Refining an antibody against an Aureimonas LysR-type protein

The target, an HTH lysR-type domain-containing protein from unclassified Aureimonas, possibly a single domain of it: MTIELRHLRCALAAADHGSFRRAAGALGVRPSSVSRRIRDLEAMLDVKIFVRSSGGVQVTASGQGFRGGPGKPDQCLEWIAC

The starting antibody Fv, numbered sequentially along each chain: VH: EVQLLESGPELVRLGASVKVSCKASGYTFTSVYDYWVKQSHGKSLEWIGYILHDVGFTSYNQKFKGKATLTVDKSSSTAFMHLNSLTSEDSAVYYCARPASDKETGIPHDYWGQGTSVTVSS VL: DIVMTQAAPSVPVTPGESVSISCRSSKSLLDSNGYNSLYWFLQRPGQSPQLLIYRASNRLSGVPDRFSGSGSGTAFTLRISKVEAEDVGVYYCMQHLTLRPTFGGGTKLDVK

Co-folded model of the target and the binder:
């Protein structure tokens, strides 16, 4: 099993929105697809990126690299390996 | 077609730092991460860590936390490894690698750089 | 981390003989799809490691059929029948169950 771009897009959207449902809306997929892709991603990385609560999802300490932000936008906006 | 070209050999002083580069070219498919490997003279391969290209997420072998720092410049398709506070134990050949799978067959491809020799001198 | 062990650091061999190289893992390498995430590499002198066997038993294209991999779970074997002079080098097993791969200590095939 290898990591694909769709897994990373799900994680970034989930970190940005704090919600798998809202991330799914932003990506145009079902919430169950987001949840599955993130579960597969966490298994492949051997790291928990998110914790769930009744209020949504939060990024773990280990998952901080998945927070989107204004740091280096030209480096952070490039999702495509060339 | 895919090539990983590492920067050339380094002779460096004790306590100095070195930055090894790994430039990818010839892409015909998507590659999403690199990992780095150390090979000391006459020794096995030790995994150092990985970096996800587009997000910069890293994970390190505990032995290399604080020693190695991985970064990537996506605009140039170049990955970097920075080694600080060099000692004689850091003398080794360092490889970058980019695993990928053929989209049609699922057969893994594991592209490796040619290796960068780092020699730490008195 | 998953510890990979190759008990023999070297194996002397005469061309035409067969050899087996063993590899053990501290944890089962079966993934959720039932594949063993175990890989065999050859590093020839002065070269980068090169993949020979993926998922424990599958040869990459161009790898001679005298190379065969077997085993499951935590114990794996690379067999080389009728060794040739070009087979010289160090053979590594690697697990890639996650993105944190680990390697065995290597087994040098010393072809005499």
């Amino acid at each position: 099993m290898t990591i694909e771009l769709r897994h990373l897009r799900c994680a970034l959207a989930a970190a940005d929105h704090g919600s798998f449902r809202r991330a799914a809306g932003a990506l145009g997929v079902r919430p169950s697809s987001v949840s599955r892709r993130i579960r597969d991603l966490e298994a492949m990385l051997d790291v928990k990126i998110f914790v769930r609560s009744s209020g949504g999802v939060q990024v773990t300490a280990s998952g901080q690299g998945f927070r989107g932000g204004p740091g280096k936008p030209d480096q952070c906006l490039e999702w495509i390996a060339c | 077609e895919v090539q990983l070209l590492e920067s050339g050999p380094e002779l460096v002083r004790l306590g100095a730092s070195v930055k090894v580069s790994c430039k990818a070219s010839g892409y015909t498919f998507t590659s999403v991460y690199d990992y780095w490997v150390k090979q000391s003279h006459g020794k096995s391969l030790e995994w150092i860590g990985y970096i996800l290209h587009d997000v910069g997420f890293t994970s390190y072998n505990q032995k290399f936390k604080g020693k190695a720092t991985l970064t990537v410049d996506k605009s140039s398709s170049t990955a970097f490894m920075h080694l600080n506070s060099l000692t004689s134990e850091d003398s080794a050949v360092y490889y970058c690698a980019r695993p990928a799978s053929d989209k049609e067959t699922g057969i893994p491809h594991d592209y490796w750089g040619q290796g960068t020799s780092v020699t730490v001198s008195s | 981390d998953i510890v990979m062990t190759q008990a023999a650091p070297s194996v002397p061999v005469t061309p035409g003989e067969s050899v087996s190289i063993s590899c053990r893992s501290s944890k089962s390498l079966l993934d959720s799809n039932g594949y063993n995430s175990l890989y065999w590499f050859l590093q020839r002198p002065g070269q980068s490691p090169q993949l020979l066997i993926y998922r424990a038993s599958n040869r990459l294209s161009g790898v001679p059929d005298r190379f065969s991999g077997s085993g499951s779970g935590t114990a794996f074997t690379l067999r080389i029948s009728k060794v040739e002079a070009e087979d010289v080098g160090v053979y590594y097993c690697m697990q890639h169950l996650t993105l944190r791969p680990t390697f065995g200590g290597g087994t040098k095939l010393d072809v005499k």

The site spanned the target's N-terminus, a helix end around M44 to D46, and a hydrophobic patch around F66 and W79. Heavy V32 rested on target I3. In CDR-H2, heavy Y50 and L52 lay against target L45, with Y50 hydrogen bonding to its backbone, while heavy D54 met target W79 and heavy F57 met target F66. In CDR-L3, light T98 and R100 contacted target D46, and light L99 sat against target I3 and M44, forming a backbone hydrogen bond with M44.

All structures and binding effects here were computed from modelled interfaces, not measured. Each step applied swaps to the best design so far, the incumbent, and was judged against it.

The first step paired heavy Y27H with heavy F57R. Y27 had grazed target A81, and F57 had leaned on target F66. Predicted affinity was about the same, and the starting design remained the incumbent. In a shifted pose, H27 made no lasting contact and R57 hydrogen bonded to the backbone of target S62. Heavy Y50 lost its hydrogen bond, but others gained contacts, including light S32 with target D40, so gains may have offset losses.

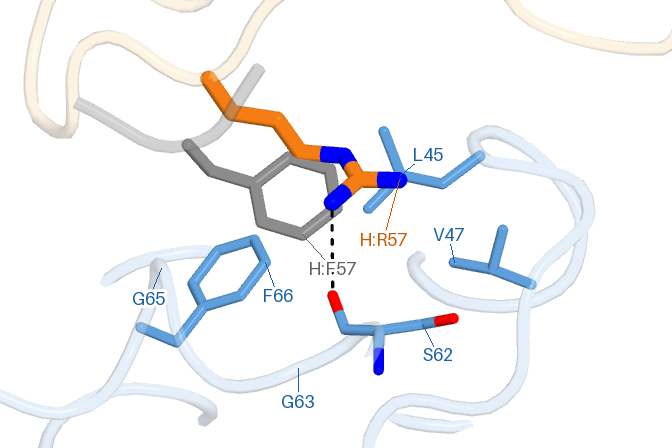
Heavy F57R near target S62 and F66, with the old side chain gray, the new one orange and target residues blue. In every panel, a dashed line is a polar contact in that particular model; the text follows the consensus of the predictions, so the two can differ.

Next came heavy V32N and light T98H, at residues touching target I3 and D46, respectively. The pair was predicted to be harmless but no improvement, and was dropped. The pose moved, and N32 only brushed target T2, while H98 kept D46 and hydrogen bonded to the backbone of target A43. Heavy L52 picked up target I3, perhaps compensating for the lost valine.

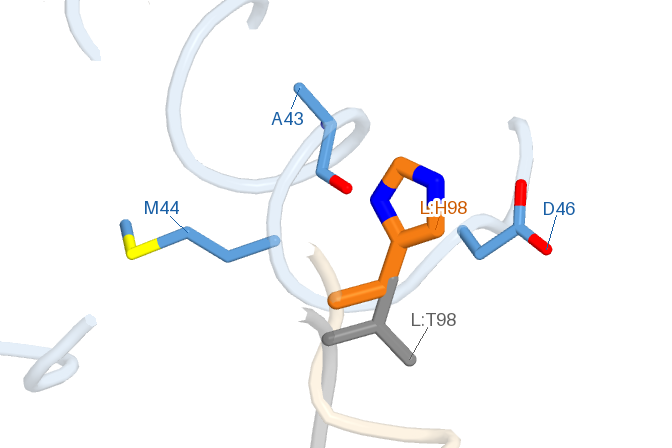
Light T98H beside target A43, M44 and D46.

Heavy Y27F was then combined with heavy V55I. Y27 had skimmed target A81, and V55 had just reached target L12, G65, F66 and W79. This variant was expected to be a stronger binder and became the incumbent. F27 had no stable contact, whereas I55 settled against target L12 and F66. Its extra carbon probably filled the hydrophobic patch better, although neither swap was tried alone.

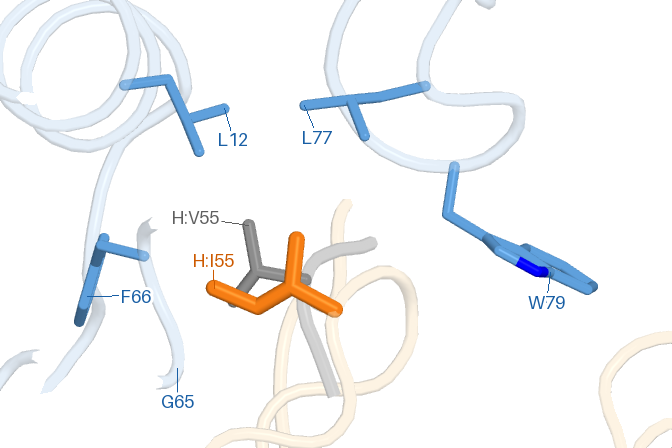
Heavy V55I among target L12, F66, L77 and W79.

The following step made light Y35M, R55W, T98I and P101L. Only T98 had touched the target, lightly, at A43, M44 and D46. Predicted affinity was higher, and all four were carried forward. With the pose shifted, I98 pressed against target D46 and W55 grazed target M1, while M35 and L101 made no regular contact and heavy D54 lost one with target I80. Added nonpolar surface may have helped, but no single swap could be credited.

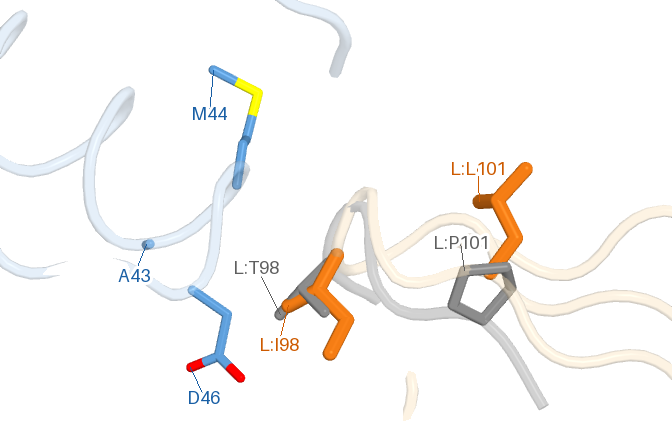
Light T98I and P101L, with target A43, M44 and D46.

Heavy K103R altered a CDR-H3 lysine with no consistent target contact. It was predicted to be harmless, without benefit, and was not kept. The arginine just reached target C82, and heavy V32 gained target L8. Exchanging one positive side chain for another at the periphery apparently mattered little.

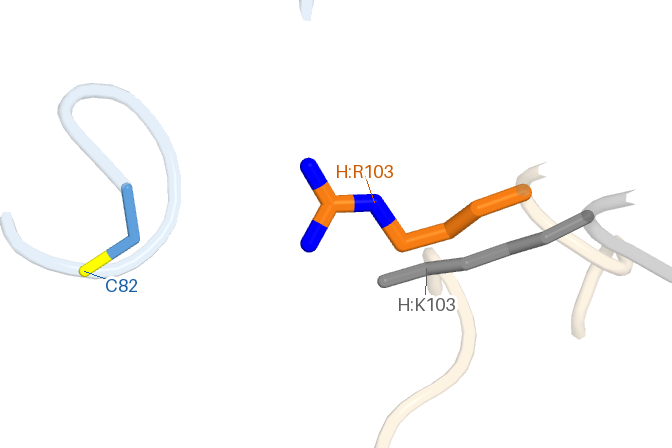
Heavy K103R near target C82.

Light L97F replaced a leucine in slight contact with target M44. The result was expected to be a weaker binder, so the leucine stayed. F97 had no persistent target contact. The ring may have fitted poorly within CDR-L3, but the small contact change did not explain the decline.

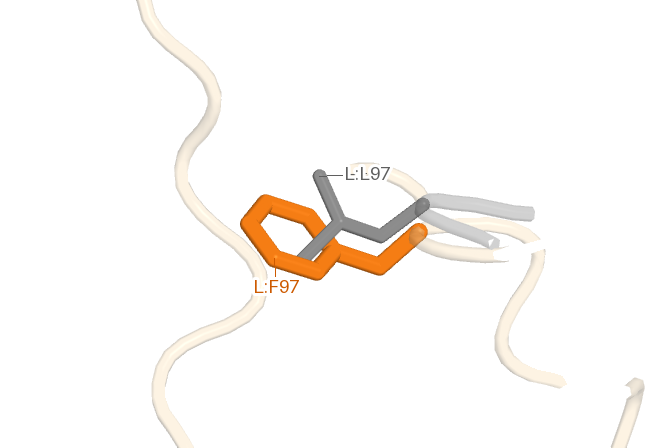
Light L97F, with no target residue near enough to draw.

Another step brought together heavy F29I and Y50H with light S32A and N33L. F29 had no regular target contact, Y50 lay on target L45, and both light residues brushed target M1, with S32 also reaching D40. The set was predicted to be very harmful and was discarded. No reliable binding pose emerged. Shrinking Y50 or removing polar groups from CDR-L1 could have been responsible, but the effects could not be separated.

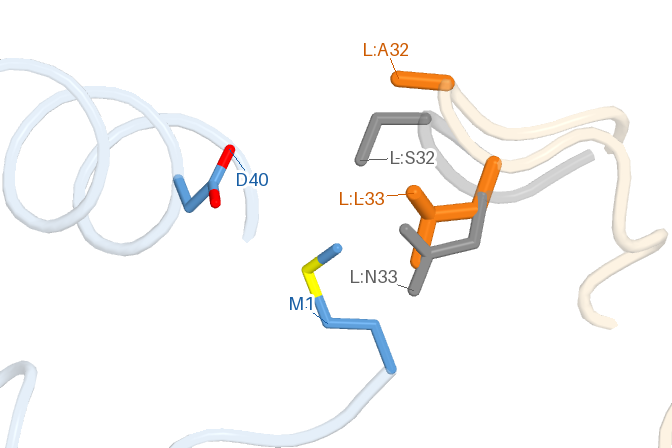
Light N33L and S32A, overlaid on the incumbent's pose near target M1 and D40.

Heavy V32N and F57D were tried with light S37L and L99Y. V32 had contacted target I3 and E4, F57 target F66, and S37, faintly, target M1. L99 had nestled against target I3 and M44. Predicted affinity was far lower, and the incumbent stood. The complex could not be modelled with confidence. Since V32N had been tolerated in an earlier pair, likelier causes were a carboxylate beside target F66 or a bulky tyrosine in the leucine's place.

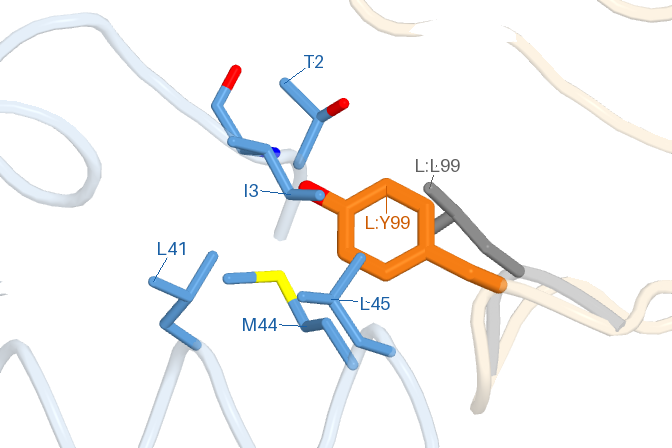
Light L99Y, overlaid on the incumbent's pose among target I3, L41, M44 and L45.

Heavy P108I changed a CDR-H3 proline that had no lasting hold on the target. This swap was predicted to be helpful and joined the incumbent. I108 lightly touched target T2, and heavy V32 gained target L8, though that contact had appeared before without benefit. Removing the proline may have let the loop settle better, as the new contacts alone explained little.

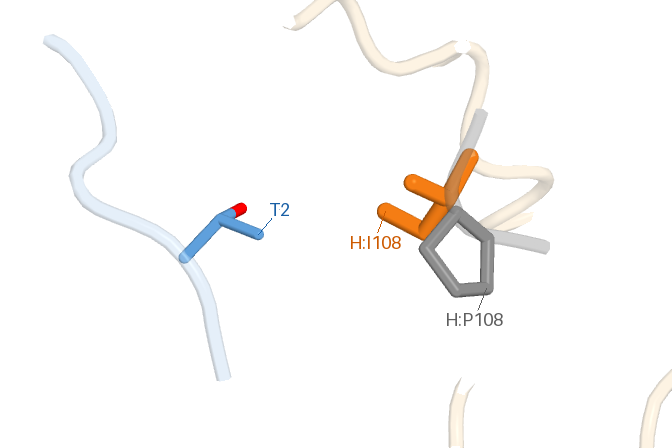
Heavy P108I next to target T2.

Then came heavy S101Y and light L60A. S101 had grazed target T2, while L60 had no stable target contact. Predicted affinity was higher, and both swaps were retained. Y101 lay across target T2 and E4, heavy I108 closed onto target T2, and light W55 onto target M1. With A60 still out of contact, the tyrosine's broad ring was the likelier contributor, helping to enclose the target's N-terminus.

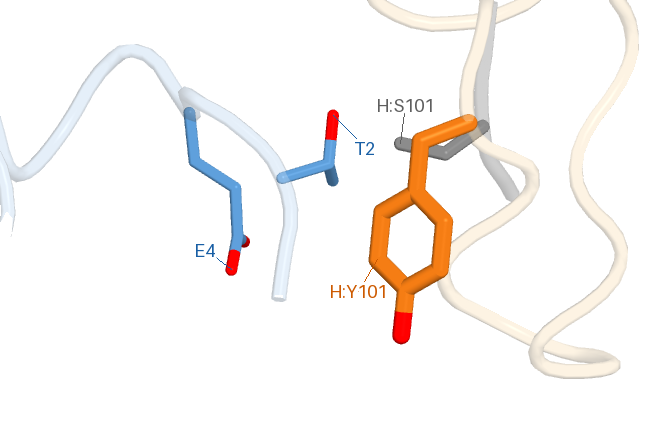
Heavy S101Y with target T2 and E4.

Light L30V shortened a CDR-L1 residue that did not regularly meet the target. Predicted affinity was essentially unchanged, and the swap was left behind. The valine made no consistent contact either, which probably explained the indifference.

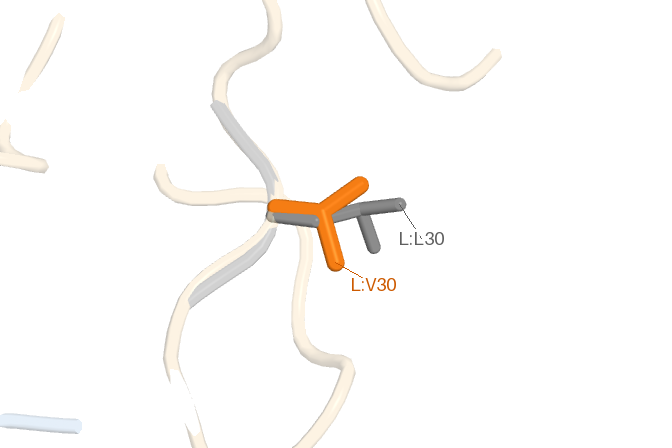
Light L30V, with no target residue within drawing range.

Heavy S31W went in alongside light D31F. The serine had no sustained target contact, while the aspartate hydrogen bonded to the backbone of target M1. This design was expected to be a much weaker binder and was set aside. W31 found no partner, and F31 lay against target M1, D40 and M44 in an altered pose, with heavy V32 losing target L8. The new packing seemingly could not replace the hydrogen bond, although the tryptophan may also have hurt.

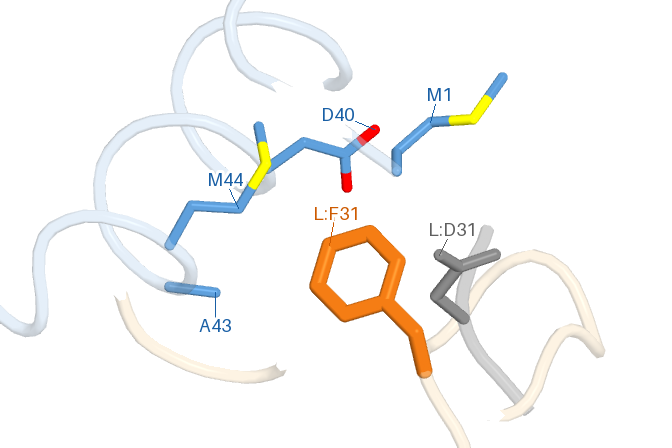
Light D31F near target M1, D40 and M44.

A further step made heavy V32P, I55L, F57Y and K103E. V32 had contacted target I3, E4, L5 and L8, I55 target L12 and F66, and F57 target V47 and F66. K103 had brushed target E4. Together they were predicted to be strongly harmful, and none was kept. P32 retained only target I3, and L55 and Y57 only target F66, while E103 put a negative charge near target E4. Heavy Y50 also lost its hydrogen bond, and heavy L52 its contact with target L45. Thinner packing and charge repulsion probably both contributed.

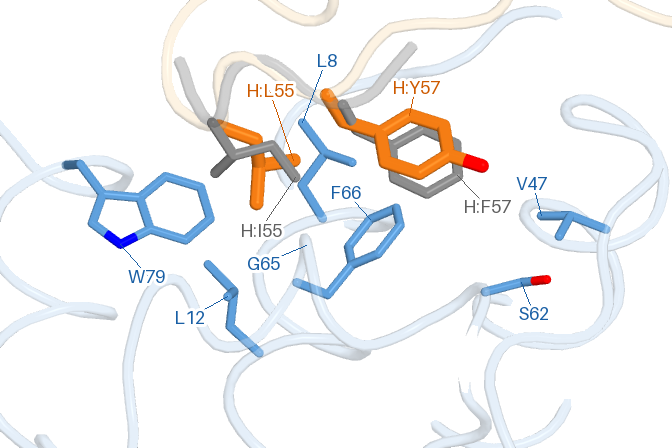
Heavy I55L and F57Y beside target L12, V47 and F66.

Heavy D54E was paired with heavy K103R. D54 had rested on target L77 and W79, and K103 had skimmed target E4. Predicted affinity stayed level, leaving the incumbent in place. E54 kept only W79, and heavy I108 lost target T2. R103 formed a salt bridge with target E4 but also approached the positive target R6, which may have cancelled the benefit.

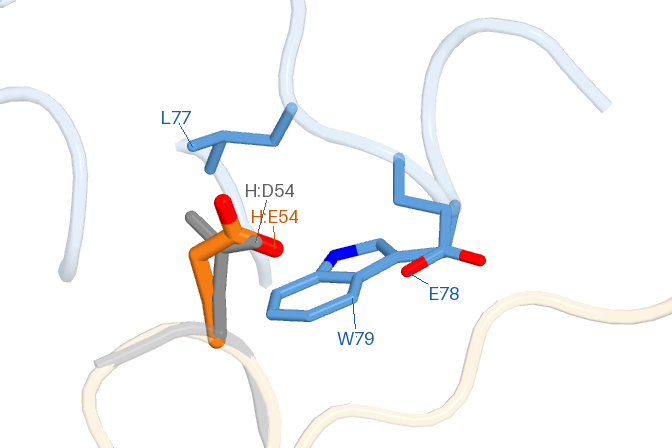
Heavy D54E near target L77, E78 and W79.

Heavy S31R and D54K introduced positive charges, one where serine had no regular target contact and one where aspartate met target L77 and W79. Predicted affinity was much lower, and both were rejected. No dependable pose was found. Repulsion from nearby target R9 was one possibility, and so was crowding at heavy 31, where tryptophan had also accompanied a large predicted loss.

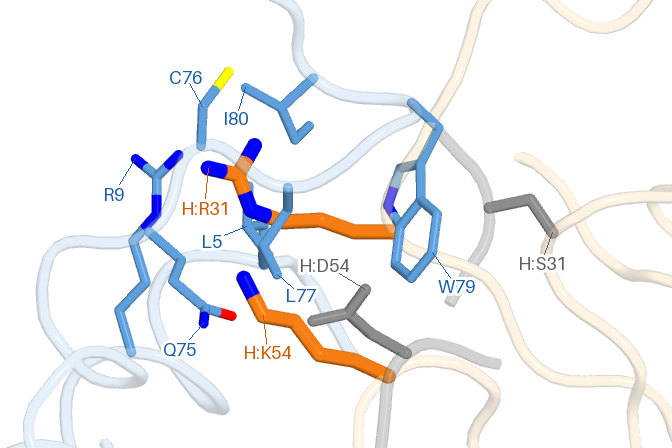
Heavy D54K and S31R, overlaid on the incumbent's pose near target R9, L77 and W79.

The best design overall carried heavy Y27F, V55I, S101Y and P108I with light Y35M, R55W, L60A, T98I and P101L. It was expected to be a far stronger binder than the start, though its modelled interface was only moderately confident.

Its sequence: VH: EVQLLESGPELVRLGASVKVSCKASGFTFTSVYDYWVKQSHGKSLEWIGYILHDIGFTSYNQKFKGKATLTVDKSSSTAFMHLNSLTSEDSAVYYCARPAYDKETGIIHDYWGQGTSVTVSS VL: DIVMTQAAPSVPVTPGESVSISCRSSKSLLDSNGMNSLYWFLQRPGQSPQLLIYWASNRASGVPDRFSGSGSGTAFTLRISKVEAEDVGVYYCMQHLILRLTFGGGTKLDVK

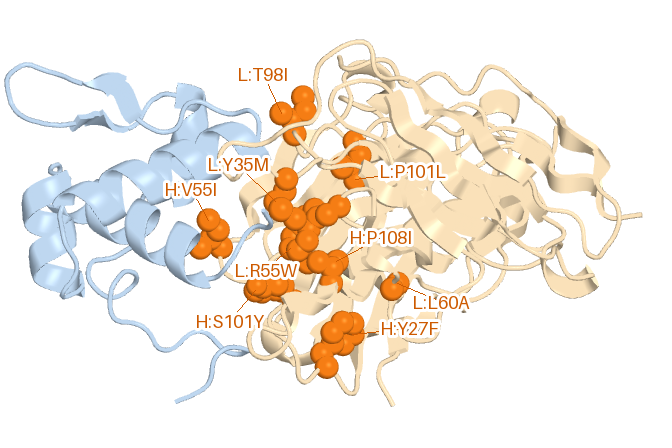
The whole final complex, with the target pale blue, the antibody pale orange and side chains that differ from the start as orange spheres.

For this target, the predictions favored close hydrophobic packing supported by backbone hydrogen bonds. Heavy Y50, L52, I55 and F57 covered target L45, V47, L12 and F66, with an acidic residue at heavy 54 beside target W79. Around the target's N-terminus, they favored valine at heavy 32, aromatics at heavy 101 and light 55, and isoleucine in place of proline at heavy 108. Polar light D31 and S32 bonded to target M1 and D40. Light L99 held target I3 and M44, while light I98 packed against target D46 and light R100 formed a salt bridge with it.

The predictions disfavored phenylalanine at light 97. With less certainty, because the swaps came in groups, they argued against bulky residues at heavy 31, light 31 or light 99, histidine at heavy 50, positive charge at heavy 54, and negative charge at heavy 57 or 103.